# Minibinder recognition of a Methylococcaceae arsenate reductase

The target is an arsenate reductase from a Methylococcaceae bacterium, and the sequence used may represent one domain of the protein.

Target sequence: MMITIYGLTNCDTVKKARLWFDERQLEYKFHDIRSGGLTLETLKQFSARLDDWQILLNRKGMTWRKLSPEQQKCCTKIETALPLIAQNRTLMKRPVIDNGVVLLVGFDTRMYEKHLL

The binder was an 87-residue miniprotein.

Starting design: EVKFDFDFEDYEGIEMKEFDGYYIFLADNPDGDEVVLIFDKNGKLLKKVKFSELKNKKFNDLDKMFKKFMNKDEKFLKELLEYILSQ

The site on the target had three parts. One comprised L8, the loop residues N10 and C11, and the helix that follows from D12. Another ran from N58, K60 and G61 into a helix carrying M62, T63, R65 and K66. The third supplied R34, R89, T90 and R94.

All structures described here are models, and the effects on binding are estimates from them that have not been tested by experiment. In each trial, substitutions were made in the binder and compared with the baseline, the best design up to that point.

## The binder's first helix and its loops

Trial 1 made the substitution F66→W, and the design came out far behind in the prediction. The phenylalanine, in the binder's first helix, had rested against M62, R65 and K66 of the target. With tryptophan the complex could not be modelled reliably, so its contacts are unknown. The larger ring may have been a poor match for that surface.

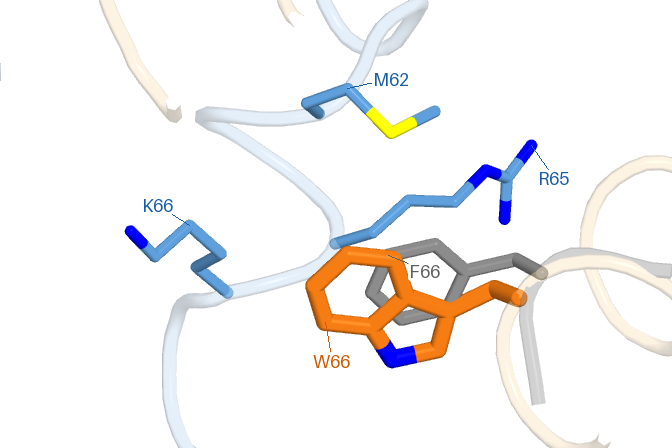
F66→W beside target M62, R65 and K66, with the old side chain in gray, the new one in orange and target residues in blue. Only one of the repeated predictions is pictured each time, with dashes for its possible hydrogen bonds; a bond that most other predictions lack is treated as absent in the text.

In trial 2, E9→Y left the modelled interaction about as strong as before. This loop glutamate had formed a salt bridge with the target's R34, and tyrosine lay against the same arginine instead. Binder E34 also lost a hydrogen bond to the backbone of target M62. An aromatic ring apparently could stand in for the charge pair, but the baseline kept E9.

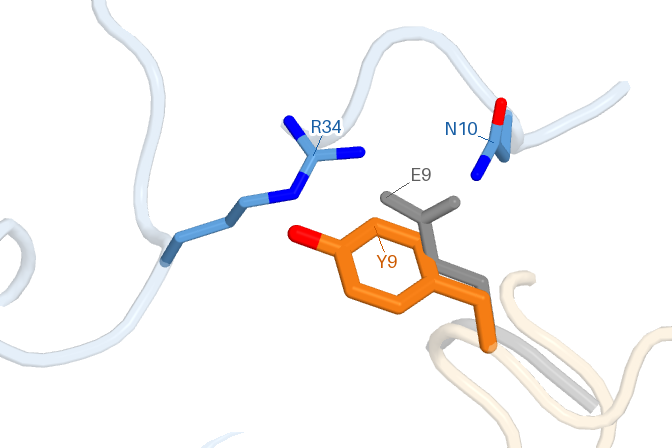
E9→Y with target N10 and R34.

G13→A, in trial 3, gave a better predicted binder. The loop glycine had only grazed target M62 and K66, whereas alanine set its methyl group against M62. Nearby, binder E9 gained contact with target R34, and binder E12 hydrogen-bonded to the backbone of target T90. The methyl probably added nonpolar contact and may also have steadied the loop. A13 entered the baseline.

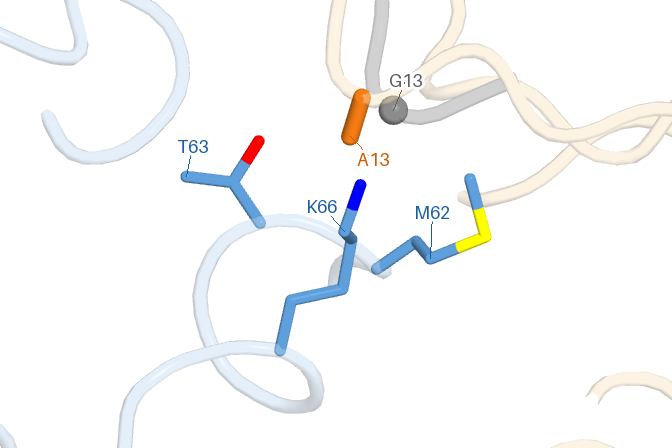
G13→A with target M62, T63 and K66.

Trial 4 introduced P30→W, and the modelled interaction became much weaker. The loop proline had fitted against the target's N10 and C11. Tryptophan kept the backbone hydrogen bond to target R94 but lay against L8, R34 and T90 instead. Binder E9, D10 and E12 lost their packing with target R34, L8 and R89, respectively. The bulky ring seems to have displaced these neighbors while giving up proline's close fit and rigidity.

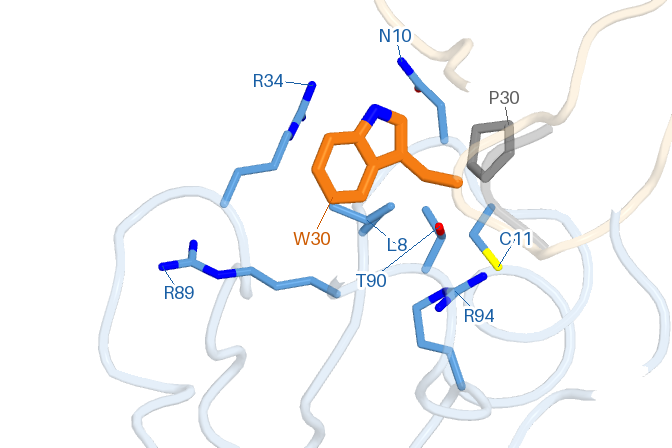
P30→W among target L8, N10, C11, R34, R89, T90 and R94.

With D31→Y in trial 5, the design was a far poorer predicted binder. The loop aspartate had hydrogen-bonded to the backbone of target D12 and T13 and to the T13 side chain, despite lying near the like charge of D12. A small carboxylate suits the start of a helix, where backbone NH groups lack partners. Tyrosine yielded no dependable model of the complex, plausibly because it could not cap the helix in this way.

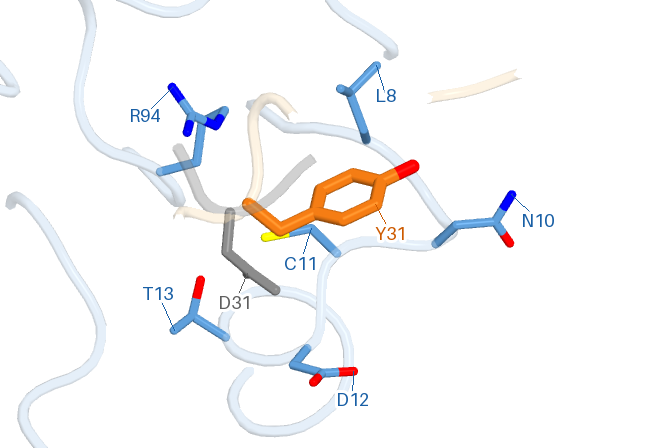
D31→Y among target L8, N10, C11, D12, T13 and R94.

Trial 6 tested F66→L, which fell far behind in the prediction. The binder again had no reliable placement on the target. Since both a larger aromatic and a smaller aliphatic side chain fared badly, the surface formed by target M62, R65 and K66 appeared to favor the particular size and flat shape of phenylalanine.

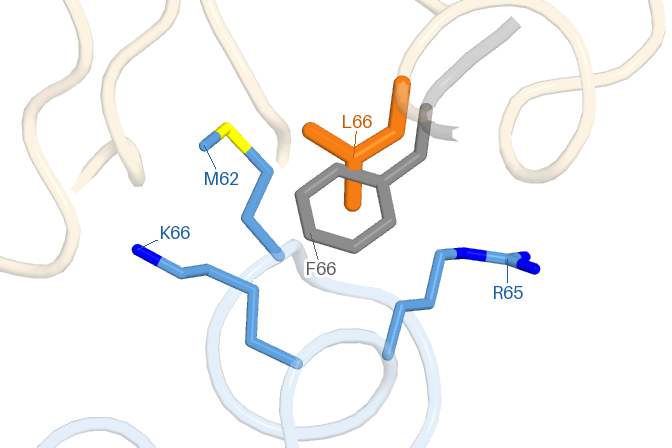
F66→L with target M62, R65 and K66.

## Position 34 and the surrounding scaffold

Trial 7 combined D10→E/E34→D, and the modelled interaction weakened greatly. In the binder's loop, D10 had made a salt bridge with target R34. The longer glutamate lost it, formed hydrogen bonds to target T9 and the N10 backbone, and approached the like charge of target D32. On the binder's third strand, D34 kept the salt bridge to target R65 but no longer packed along that side chain. Either substitution, or both, could have caused the decline.

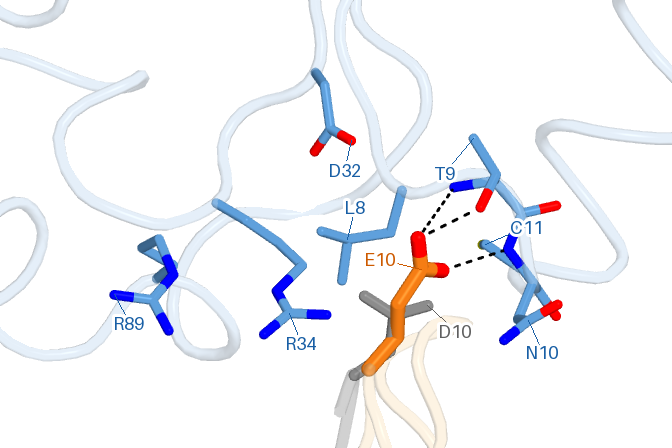
D10→E with target L8, T9, N10, C11, D32, R34 and R89.

In trial 8, E34→M came out ahead in the prediction. Methionine gave up the glutamate's salt bridge and packing with target R65 while staying against G61 and M62. Binder D31 gained contact with target T13, although binder E9 and E12 lost some of theirs. A flexible nonpolar chain may suit the target's methionine better than a carboxylate, which is costly to strip of water. M34 was carried forward.

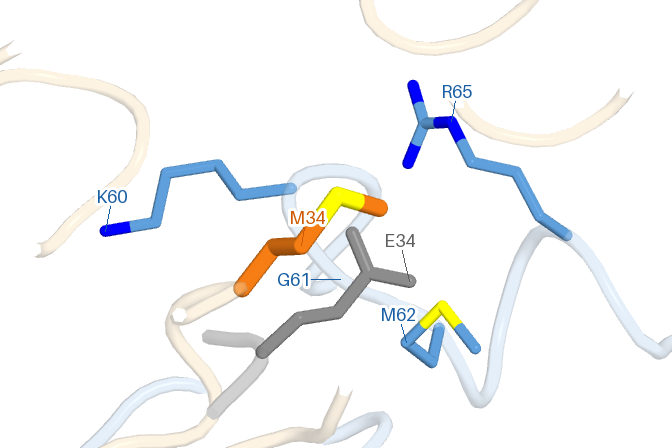
E34→M with target K60, G61, M62 and R65.

Trial 9 followed with M34→D, a much poorer predicted binder. Aspartate restored the salt bridge to target R65 and hydrogen-bonded to the M62 backbone, but stopped packing against M62. Binder D28 also lost contact with target T90, and binder D33 its salt bridge to target K60. Taken with the glutamate result, this suggested that length and nonpolar surface mattered more here than pairing with the arginine.

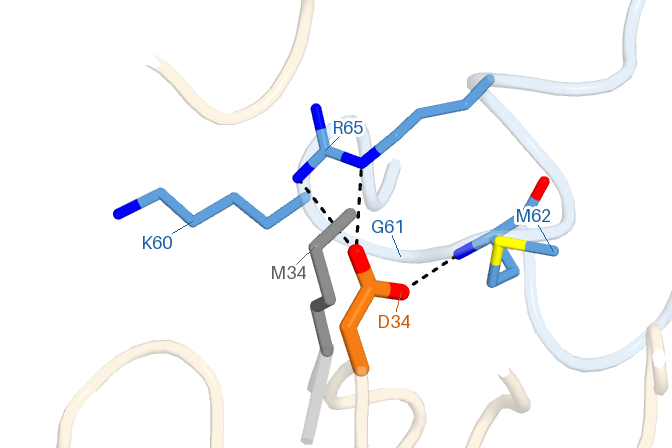
M34→D with target K60, G61, M62 and R65.

N29→D/F51→Q, in trial 10, strengthened the modelled interaction. Neither binder position, 29 on the second strand or 51 in a loop, touched the target consistently before or after. The only difference at the interface was the loss of a salt bridge between binder D33 and target K60. The contacts therefore did not explain the gain, and neither substitution could be credited alone. Both joined the baseline.

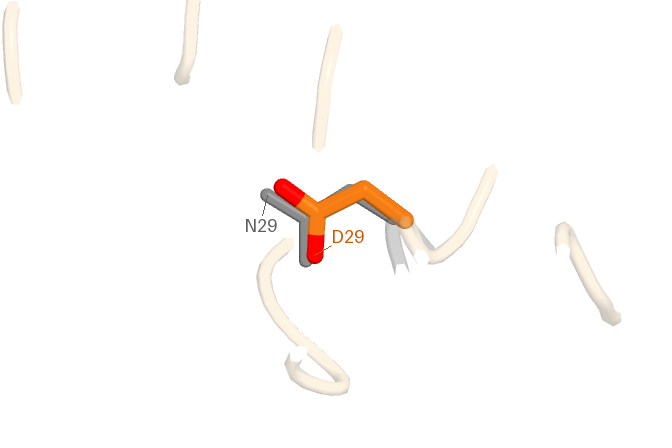
N29→D, with no target residue near enough to be drawn.

## The strands facing target M62

Trial 11 made E15→F, and the design came out behind in the prediction. On the binder's first strand, glutamate had lain against target M62 and K66 and formed a salt bridge with the lysine. Phenylalanine retained only the packing with K66, and binder M34 lost contact with target G61. New contacts elsewhere, including a salt bridge from binder K50 to target D12, did not compensate. Glutamate probably suited this spot by offering both a carbon chain and a complementary charge.

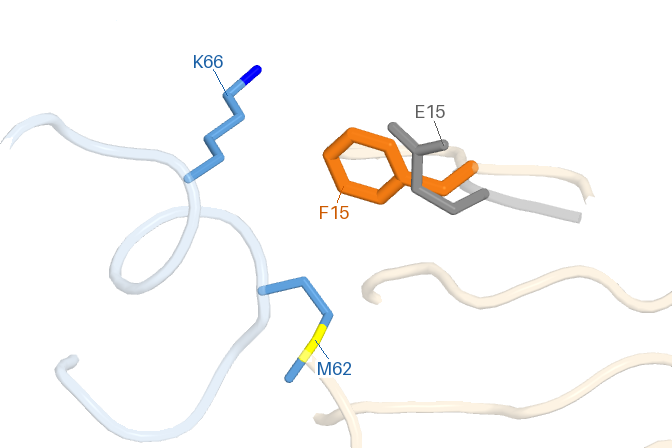
E15→F with target M62 and K66.

The pair L26→I/L62→A made no appreciable difference to the prediction in trial 12. On the binder's second strand, isoleucine met target M62 as leucine had. In the binder's first helix, alanine gave up most of L62's contact with target K60 and R65, while binder D33 regained its salt bridge to K60. Both positions seemed tolerant, though opposing effects could have cancelled. Neither substitution was kept.

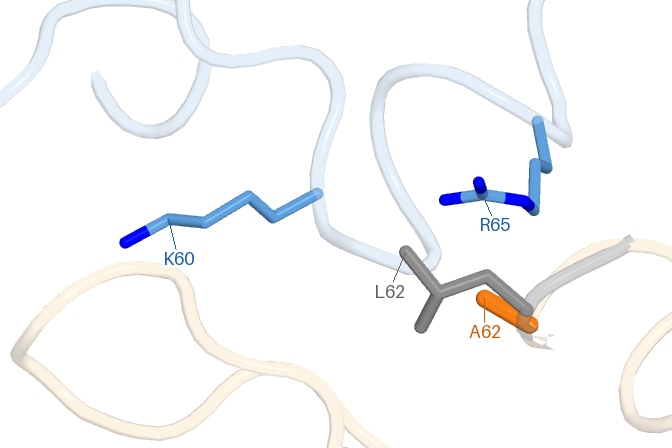
L62→A with target K60 and R65.

In trial 13, A27→M was level with the baseline in the prediction. Both side chains at this second-strand position made only glancing contact with target M62. The added length evidently found no useful target surface, and alanine stayed.

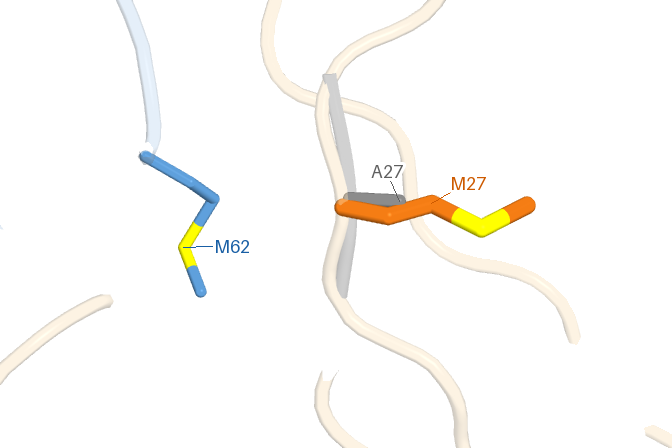
A27→M with target M62.

## Contacts around target T63 and T90

After E12→Q in trial 14, the modelled interaction was essentially unchanged. The loop glutamate had formed a salt bridge with target R89, whereas the neutral glutamine only brushed T63, R89 and T90. That charge pair apparently contributed little, as is common when water can compete for both partners. E12 remained in the baseline.

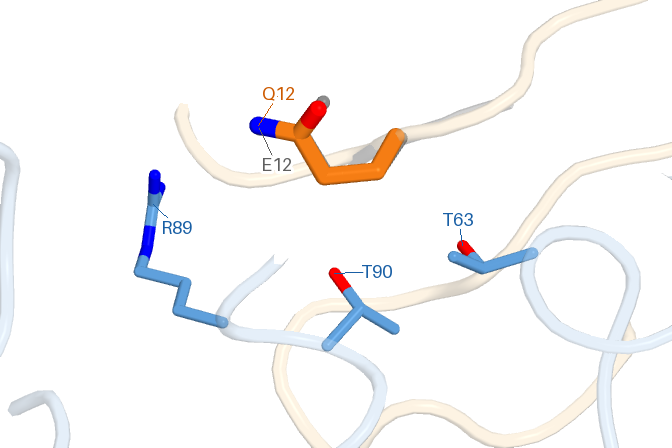
E12→Q with target T63, R89 and T90.

Trial 15 introduced D28→N and produced a far poorer predicted binder. From the binder's second strand, aspartate had hydrogen-bonded to the backbone of target M62 and T63 and to the T63 side chain, at the start of their helix. Asparagine lost the bond to the T63 backbone, though it gained one to target T90, and binder E9 and E12 added contacts. Replacing a charged acceptor with a neutral amide probably weakened the helix cap.

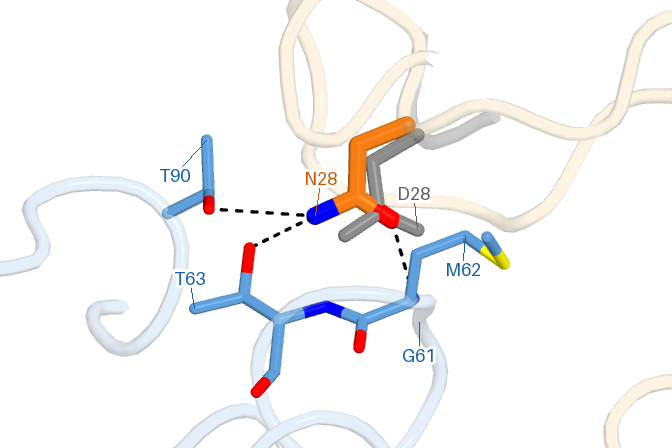
D28→N with target G61, M62, T63 and T90.

D28→T, in trial 16, also finished far behind in the prediction. Threonine preserved the hydrogen bonds to target M62 and T63 but lost the packing against G61 and M62, and binder M34 no longer met G61. Contacts gained by binder E12 and G32 did not offset this. Both neutral replacements thus pointed to the charge and shape of aspartate as important, beyond the mere presence of hydrogen bonds.

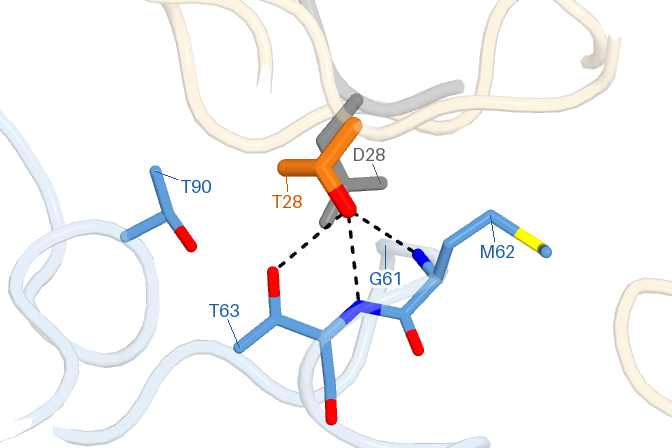
D28→T with target G61, M62, T63 and T90.

## The flanks of the target's M62 helix

Trial 17 tested A13→L, and the modelled interaction grew weaker. Leucine lost alanine's contact with target M62 and only skimmed K66. Binder I14 now met those two residues, while binder E15 lost its packing with both and its salt bridge to K66. The loop seems to have rearranged around the larger side chain, suggesting room for a methyl group but little more.

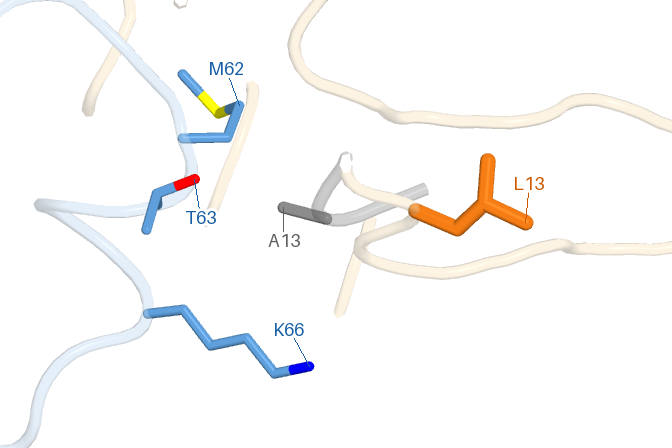
A13→L with target M62, T63 and K66.

In trial 18, D33→Q/L62→R gave a poorer predicted binder. On the binder's third strand, D33 had no persistent target contact, and glutamine only grazed target N58 and K60. Arginine kept the leucine's contacts with target K60 and R65, added one with M62, and hydrogen-bonded to the K60 backbone. Together, however, the substitutions removed a negative charge and added a positive one beside basic target residues. Repulsion may explain the result, though their separate effects were unknown.

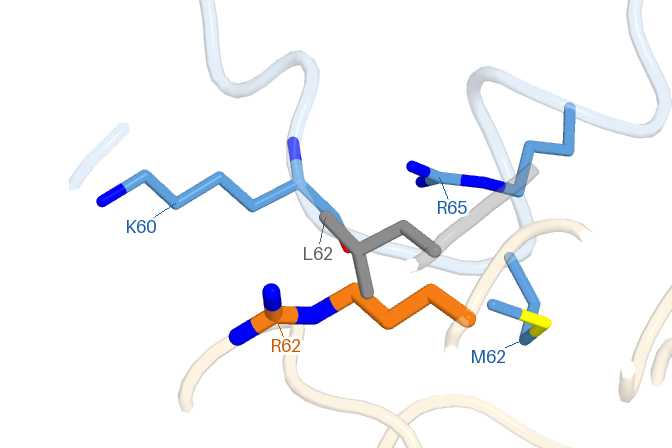
L62→R with target K60, M62 and R65.

## What the target favors

The best design was the one from trial 10, carrying G13→A/N29→D/E34→M/F51→Q. It came out far ahead of the starting design in the prediction, and its interface was modelled with confidence.

Final design: EVKFDFDFEDYEAIEMKEFDGYYIFLADDPDGDMVVLIFDKNGKLLKKVKQSELKNKKFNDLDKMFKKFMNKDEKFLKELLEYILSQ

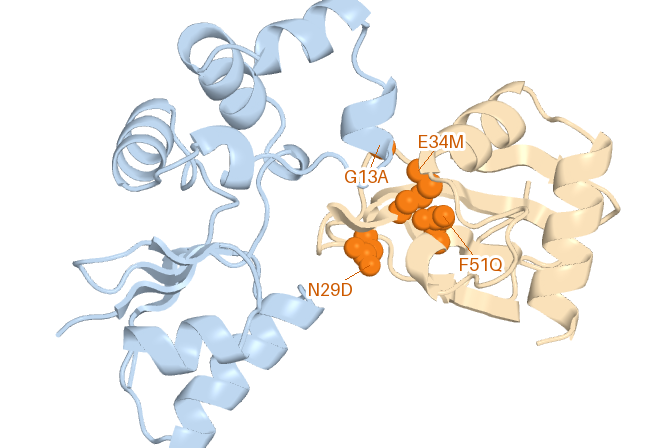
The whole final complex, with the target in pale blue, the binder in pale orange and side chains that differ from the start as orange spheres.

The predictions favor a binder that caps two target helices with aspartates: D28 at target M62 and T63, and D31 at target D12 and T13. Beside the latter, compact P30 fits against target N10 and C11. Binder D10 pairs with target R34, although its role was never tested alone.

Around target M62, they favor nonpolar side chains of well-matched size: phenylalanine at binder position 66, methionine at 34, alanine at 13, and leucine or isoleucine at 26. Binder E15 adds both packing and a charge partner for target K66. Positions 9, 12 and 27 appear more permissive, and D29 and Q51 are supported only as a pair.

The predictions argue against neutralizing binder D28, placing bulky groups at 13, 30 or 31, resizing F66, or shortening position 34 to aspartate for the sake of a salt bridge. More tentatively, they disfavor added positive charge near target K60 and R65.